A protein surface that mixes carboxylates with exposed hydrophobic groups makes two demands of a binder. Any acid that it buries needs a polar partner to replace lost water, while the nonpolar groups close by need side chains of complementary shape. The target here, a copper chaperone from Bacteroidota, presents such a site on its helices and adjoining loops, and the binder is a nanobody.

Target sequence: MKTYRFKTNIHCSNCVRSVSAFLNDSKIQHWEVDTHHPDKILTVNTEVLSADEVKALVEEAGFDAQALQND

Starting nanobody: QVQLQESGGGLVQAGSSLRLACAATGSTFGIVSMGWYRQAPGKQRGMVAIILDTGLTVYADSVKGRFTISRDNAKNTVYLQMNSLKPEDTATYYCHARQRDYSRGPRGYTNYWGQGTQVTVSS

Predicted starting complex, target first:
Amino acid sequence: MKTYRFKTNIHCSNCVRSVSAFLNDSKIQHWEVDTHHPDKILTVNTEVLSADEVKALVEEAGFDAQALQND
Amino acid sequence: QVQLQESGGGLVQAGSSLRLACAATGSTFGIVSMGWYRQAPGKQRGMVAIILDTGLTVYADSVKGRFTISRDNAKNTVYLQMNSLKPEDTATYYCHARQRDYSRGPRGYTNYWGQGTQVTVSS
């Protein structure tokens, strides 16, 4: 199980609904967005997708994502 | 500078199949995704199926297991195989492409839409 975190611009409930059409997928075990955080942190749990693939889904939904480093 | 040409729509009975095709021509460098959206009268346009340049596919829940998106090796033409069609699938189907456009900034994109092809599924 891999966990990725992204800084995003997913800032409202309609934004979350829009991105859900792309992230509600059997390859993603769990995802959530903290829209109250200044950086709108997206957390994604997946066993098979890469960080670049998750980023591409968010961009396809019309939003920005920048992977966060773990250190 | 990208032109999208759709084909394959029509009127069919429930349970039938159709295959849509969409060819991209023109300045196709930097296309990052292609696929279909659909719009029924009185409804918002919604995503049906998308294939990214990485090969990753995305489907709306309402079509999973019935529709399959694919791309030829040239990556300028995508196909939507629509099986087990239902009256609820009746809509205008629009081909869509998204292309990187650095003139709009480092995260800029331009979206292209086809003219639409009608799919009508009668019971």

All structures and binding outcomes are computed predictions, with no experimental measurements behind them. Residues are numbered sequentially along each chain, not by an antibody scheme.

In the starting model, the nanobody's S33, I50 and R98 converge on target E60. Binder M47 and V58 lie against target F22, while binder L52 and L56, in CDR2, cover target A56, K27 and L57. Each design is built on the best one so far, the incumbent, and compared with it.

## Design 1: I50V+T57D

With I50V+T57D, predicted affinity increases, and this design becomes the incumbent. Binder V50, a carbon smaller than isoleucine, still rests against target E60. Binder T57 only grazed target D25 and K27, whereas D57 makes a backbone hydrogen bond to K27, and framework M47 now reaches target A21. CDR2 may be seated better, although the contributions of the two changes cannot be separated.

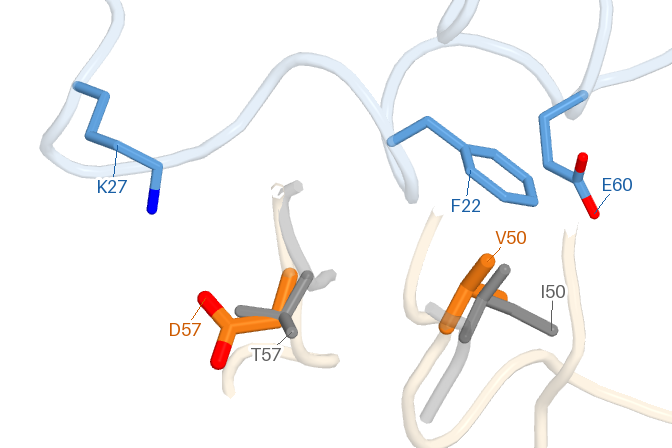
I50V+T57D beside target F22, K27 and E60, with old side chains in gray, new ones in orange and target residues in blue. Dashes in these pictures mark polar contacts in a single prediction; the discussion ignores those that don't recur across predictions.

## Design 2: S33W+L56Y

S33W+L56Y scores far below the incumbent and is discarded. Binder S33, in CDR1, had hydrogen-bonded to target E60, and binder L56 had nestled among target K27, L49, E53 and L57. Aromatic rings may be too large for either place, but the variant has no reliable binding geometry in which to check this.

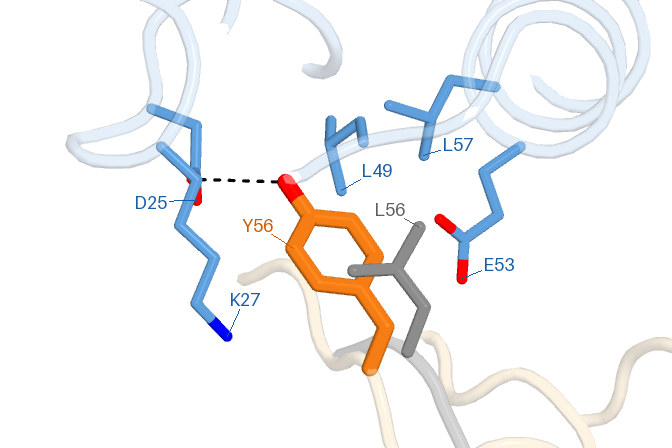
L56Y among target D25, K27, L49, E53 and L57.

## Design 3: S33Y+D57Q

Predicted affinity is much lower for S33Y+D57Q, so the incumbent stays. The complex cannot be modelled with confidence. Glutamine could in principle keep the backbone bond from binder position 57 to target K27, so suspicion falls more on tyrosine, whose hydroxyl lies far beyond the point where serine met target E60.

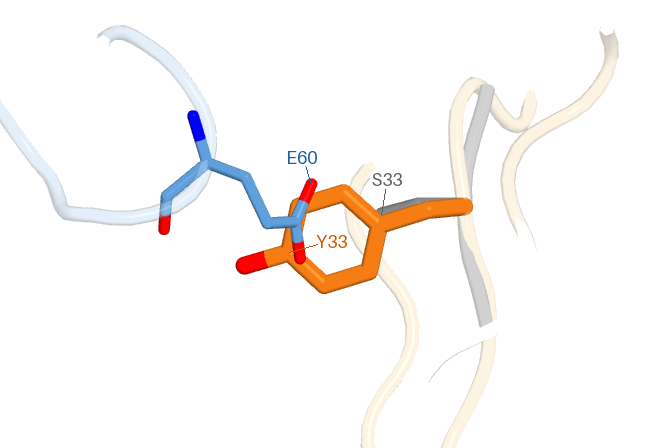
S33Y near target E60, laid onto the earlier design's pose.

## Design 4: D57E+R98D

The D57E+R98D design is expected to be a far weaker binder and is dropped. Binder R98 had lain along target E59 and E60, forming a salt bridge with the latter. Although the variant's placement is uncertain, repulsion between aspartate and these glutamates is a likelier cause than the lengthening of the acid at binder position 57.

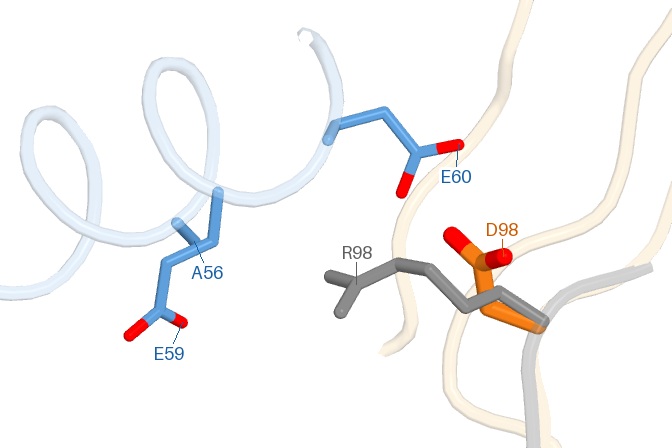
R98D with target A56, E59 and E60, superimposed on the earlier pose.

## Design 5: S33Y+V50I

S33Y+V50I underperforms badly in silico, and neither change is kept. No dependable complex emerges. Isoleucine at binder position 50 was accommodated against target E60 in the starting nanobody, which suggests that replacing the small hydrogen-bonding serine does most of the harm.

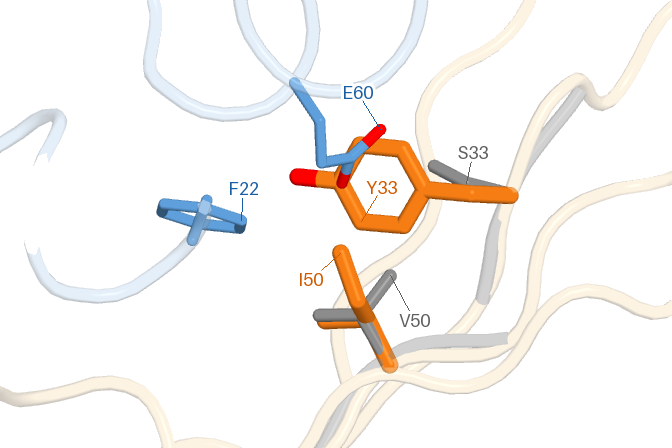
S33Y+V50I with target F22 and E60, placed on the earlier pose.

## Design 6: L56S+R98K

Predicted affinity decreases sharply with L56S+R98K, and the incumbent is retained. Serine offers little of the nonpolar surface that binder L56 set against target L49 and L57. Lysine preserves the charge facing target E60 but lacks arginine's broad guanidinium group. Either loss could matter, and the model is too uncertain to distinguish them.

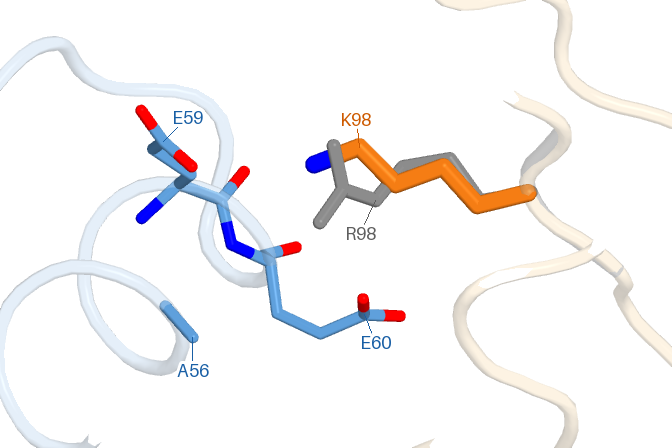
R98K with target A56, E59 and E60, laid onto the earlier pose.

## Design 7: L56I+D57A

L56I+D57A scores above the incumbent and replaces it. Binder I56 keeps contact with target K27, L49 and E53 but gives up L57, while binder L52 gains contact with target A56 and L57. Binder A57 retains the backbone hydrogen bond to target K27, so that bond needs no acidic side chain. The gain may reflect redistributed packing, or the removal of a negative charge near an acidic surface.

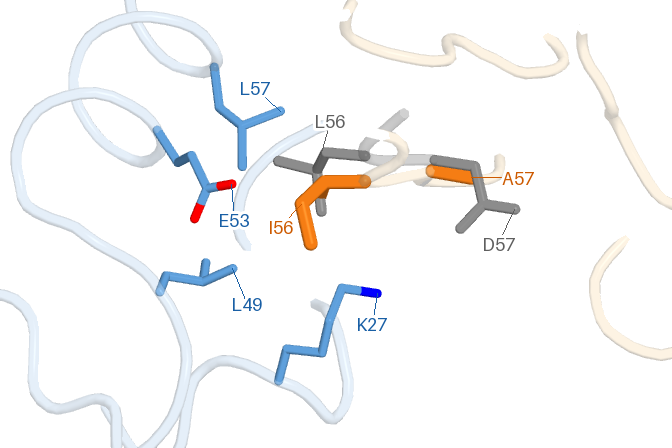
L56I+D57A beside target K27, L49, E53 and L57.

## Design 8: R98Y+R107H+N111H

For R98Y+R107H+N111H, predicted affinity is far lower, and the changes are set aside. In the incumbent's CDR3, R98 forms salt bridges with target E59 and E60, R107 sits near the like charge of target K55, and N111 has no lasting target contact. Any relief of repulsion appears to be outweighed, perhaps by the lost bridges or an altered loop shape, but there is no trustworthy complex to inspect.

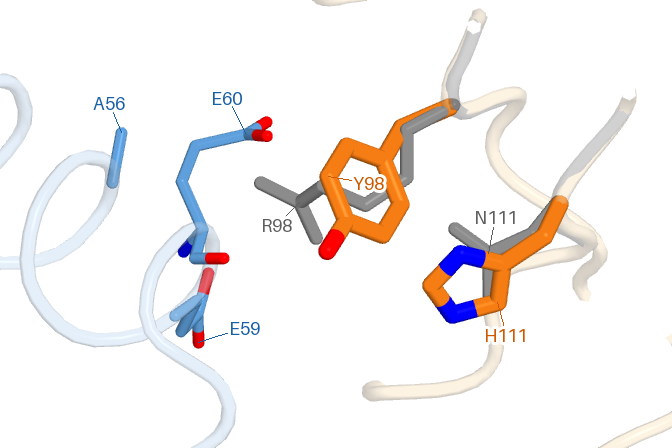
R98Y+N111H with target A56, E59 and E60, placed on the earlier pose.

## Design 9: R98Y+N111H

R98Y+N111H scores far below the incumbent, which stands. The salt bridges from binder position 98 are again removed, and the binding mode is again unresolved. Because binder R107 is intact here, its replacement is not needed to produce such a decline.

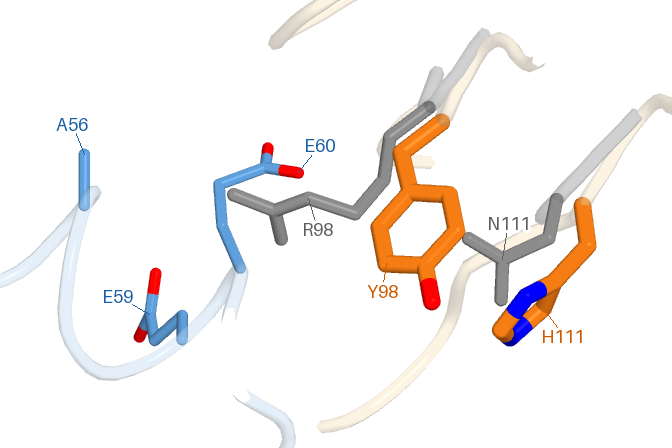
R98Y+N111H superimposed on the earlier pose, beside target A56, E59 and E60.

## Design 10: A57T+R98Y

A57T+R98Y is expected to give a much weaker binder and is not carried forward. Threonine restores the starting residue, which lacked the backbone bond to target K27, and tyrosine cannot pair ionically with target E59 or E60. Both regions may therefore loosen, although the variant cannot be positioned reliably.

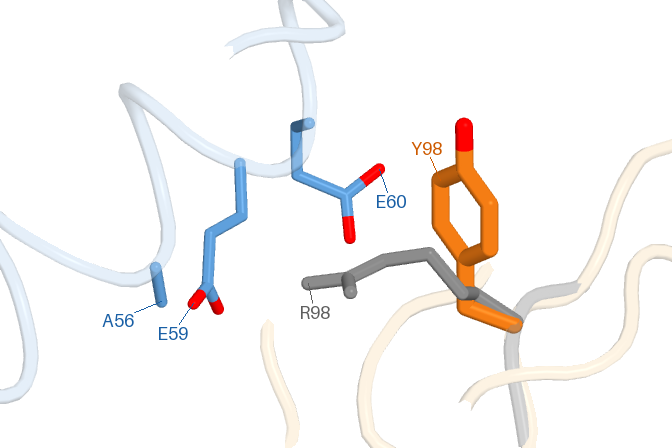
R98Y with target A56, E59 and E60, laid onto the earlier pose.

## Design 11: S33N+Y59W

With S33N+Y59W, predicted affinity decreases greatly, leaving the incumbent in place. Asparagine can donate hydrogen bonds, but its reach toward target E60 differs from serine's. Binder Y59 only brushed target A21, and tryptophan adds bulk at that edge. Without a credible model of the complex, neither can be singled out.

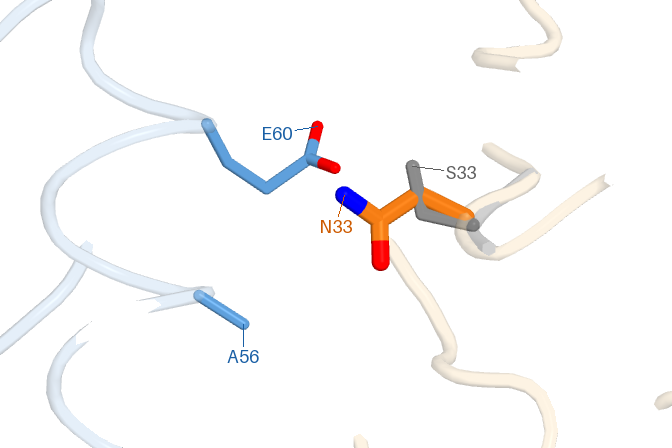
S33N near target A56 and E60, placed on the earlier pose.

## Design 12: R98Y+R107H+Y109E

R98Y+R107H+Y109E outperforms the incumbent in silico by a wide margin, and all three changes are carried forward. Binder Y98 lies against target E59 without the former salt bridges. Binder H107 and E109 make no persistent target contact, so the like-charge approach to target K55 disappears, as does the hydrogen bond from binder Y109 to target E59. Elsewhere, framework Y37 now touches target F22 and hydrogen-bonds to target E60, and binder V50 also reaches F22.

The changed residues' own contacts hardly explain so large a gain. A rearranged CDR3 may let the framework settle closer to the target. Since R98Y also occurs in designs 8 to 10, and R107H in design 8, their value appears to depend on context. Y109E is the new ingredient, but it is not tested alone.

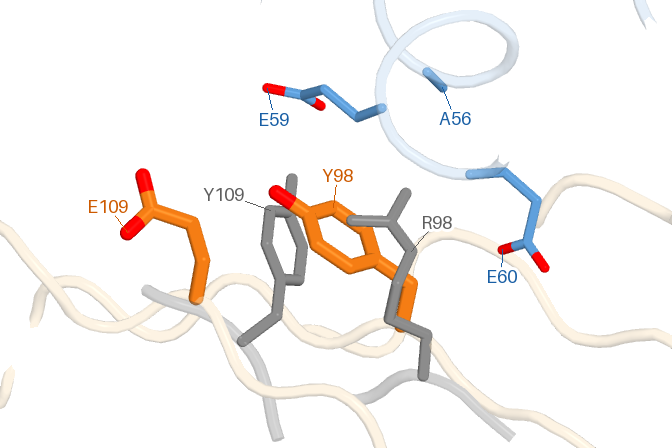
R98Y+Y109E beside target A56, E59 and E60.

## Design 13: L52K+R100N

Predicted affinity is much lower with L52K+R100N, and the design is rejected. In the incumbent, binder L52 covers target E53, A56 and L57, while binder R100 forms salt bridges with target D52 and E59. The variant's geometry is uncertain, but lysine would bring charge into a partly nonpolar contact, and asparagine would remove it where it is well paired.

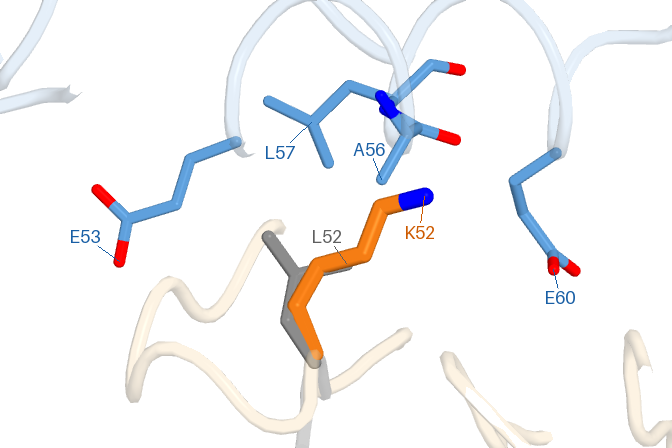
L52K with target E53, A56, L57 and E60, laid onto the earlier pose.

## Design 14: S33R+Y98N+R100S

S33R+Y98N+R100S underperforms severely in silico, so the incumbent remains. The changes put at risk the serine's bond to target E60, the tyrosine's contact with E59 and the arginine's bridges to D52 and E59. No convincing complex results, which suggests that a positive charge at binder position 33 cannot make up for them.

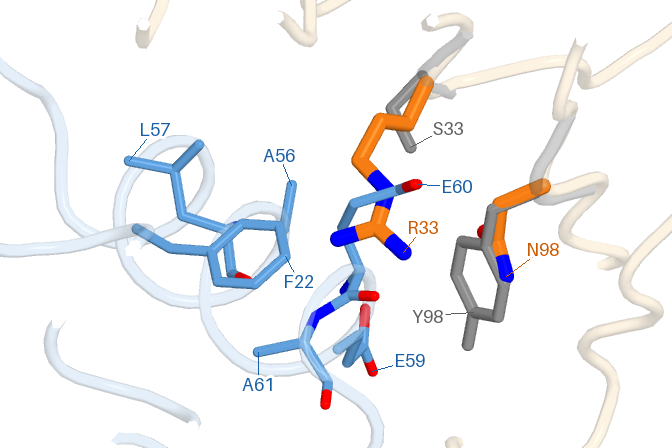
S33R+Y98N on the earlier pose, with target F22, A56, L57, E59, E60 and A61.

## Design 15: S33A+T54I+Y98R

S33A+T54I+Y98R scores far below the incumbent and is discarded. Alanine and isoleucine lack the hydroxyls of binder S33 and T54, which had hydrogen-bonded to target E60 and E53 respectively. Leaving those acids without partners may be costly, and arginine may no longer suit the altered CDR3. The modelled complex is too doubtful to confirm either reading.

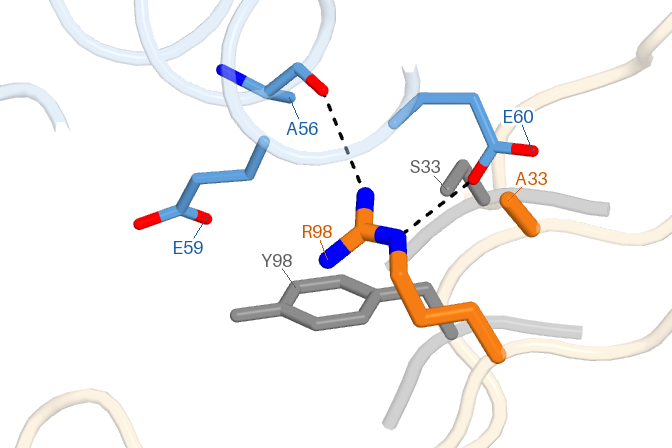
S33A+Y98R beside target A56, E59 and E60.

## Design 16: S33T+L52F

A far weaker binder is expected from S33T+L52F, and the incumbent is kept. Threonine preserves a hydroxyl for target E60 but adds a methyl group, while phenylalanine puts a rigid ring where leucine fitted against target E53, A56 and L57. Crowding is plausible at either position, although no secure geometry shows it.

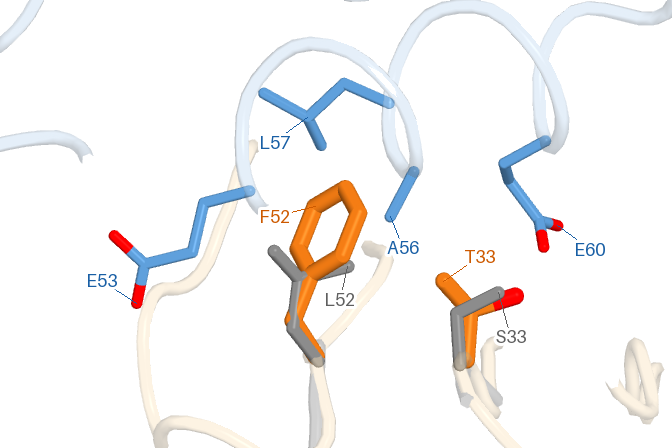
S33T+L52F on the earlier pose, with target E53, A56, L57 and E60.

## Design 17: V50I+A57T+Y98R

Predicted affinity decreases steeply with V50I+A57T+Y98R, and the incumbent holds. Each change restores a starting residue, at positions that had contacted target F22 and E60, K27, and E59 respectively. The variant finds no well-defined binding mode, suggesting that residues tolerated in the original interface need not fit the remodelled one.

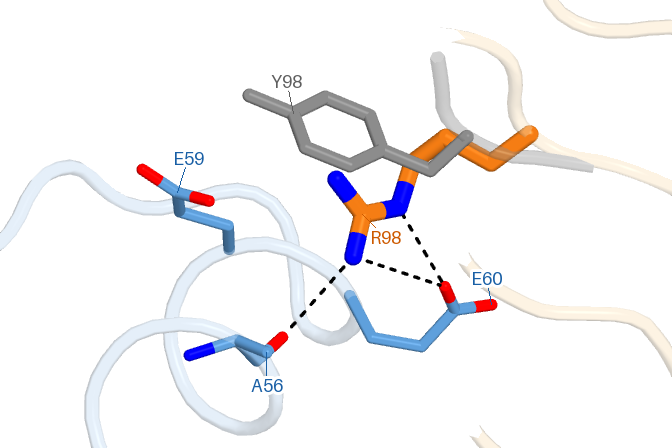
Y98R beside target A56, E59 and E60.

## The resulting interface

The best design overall is design 12, which carries I50V+L56I+T57A+R98Y+R107H+Y109E relative to the start. Its predicted affinity is far higher than that of the starting nanobody, and its interface is modelled with confidence.

Final sequence: QVQLQESGGGLVQAGSSLRLACAATGSTFGIVSMGWYRQAPGKQRGMVAVILDTGIAVYADSVKGRFTISRDNAKNTVYLQMNSLKPEDTATYYCHAYQRDYSRGPHGETNYWGQGTQVTVSS

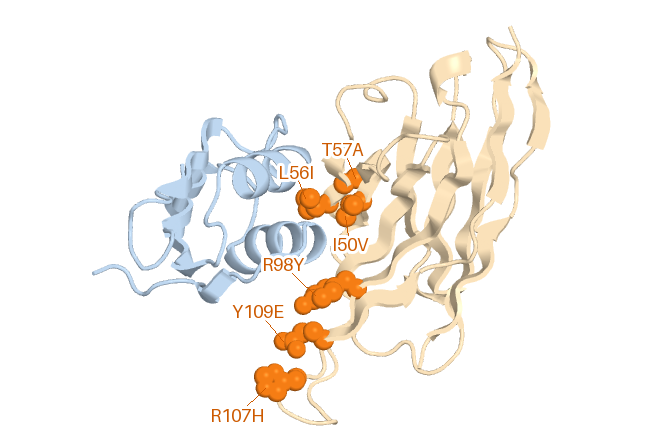
The whole final complex, with the target in pale blue, the binder in pale orange and side chains that differ from the start as orange spheres.

The predictions favor a binder that surrounds target E60 with hydrogen-bonding partners, here S33, Y37 and H96. Every replacement of binder S33 accompanies a large decline, though always alongside other changes, so serine is the safest choice. The neighboring acids are met by binder T54, which hydrogen-bonds to target E53, and by binder R100, which pairs with target D52 and E59. Tyrosine at binder position 98 is favored only in the design that also has H107 and E109.

For the nonpolar contacts, the predictions favor mostly medium-sized aliphatic side chains. Binder M47 and V50 join the Y37 ring on target F22, binder L52 and V58 cover target L57, and binder I56 rests on target K27 and L49. Binder position 57 bonds to target K27 through the backbone, for which alanine suffices.

With the caution that no change is isolated, the predictions argue against added bulk at binder position 33, a charge or ring at 52, serine or tyrosine at 56, an acid at 98, and loss of the hydroxyl at 54 or the positive charge at 100. They favor close nonpolar packing, with hydrogen-bond donors and positive charge placed where the target's carboxylates can reach them.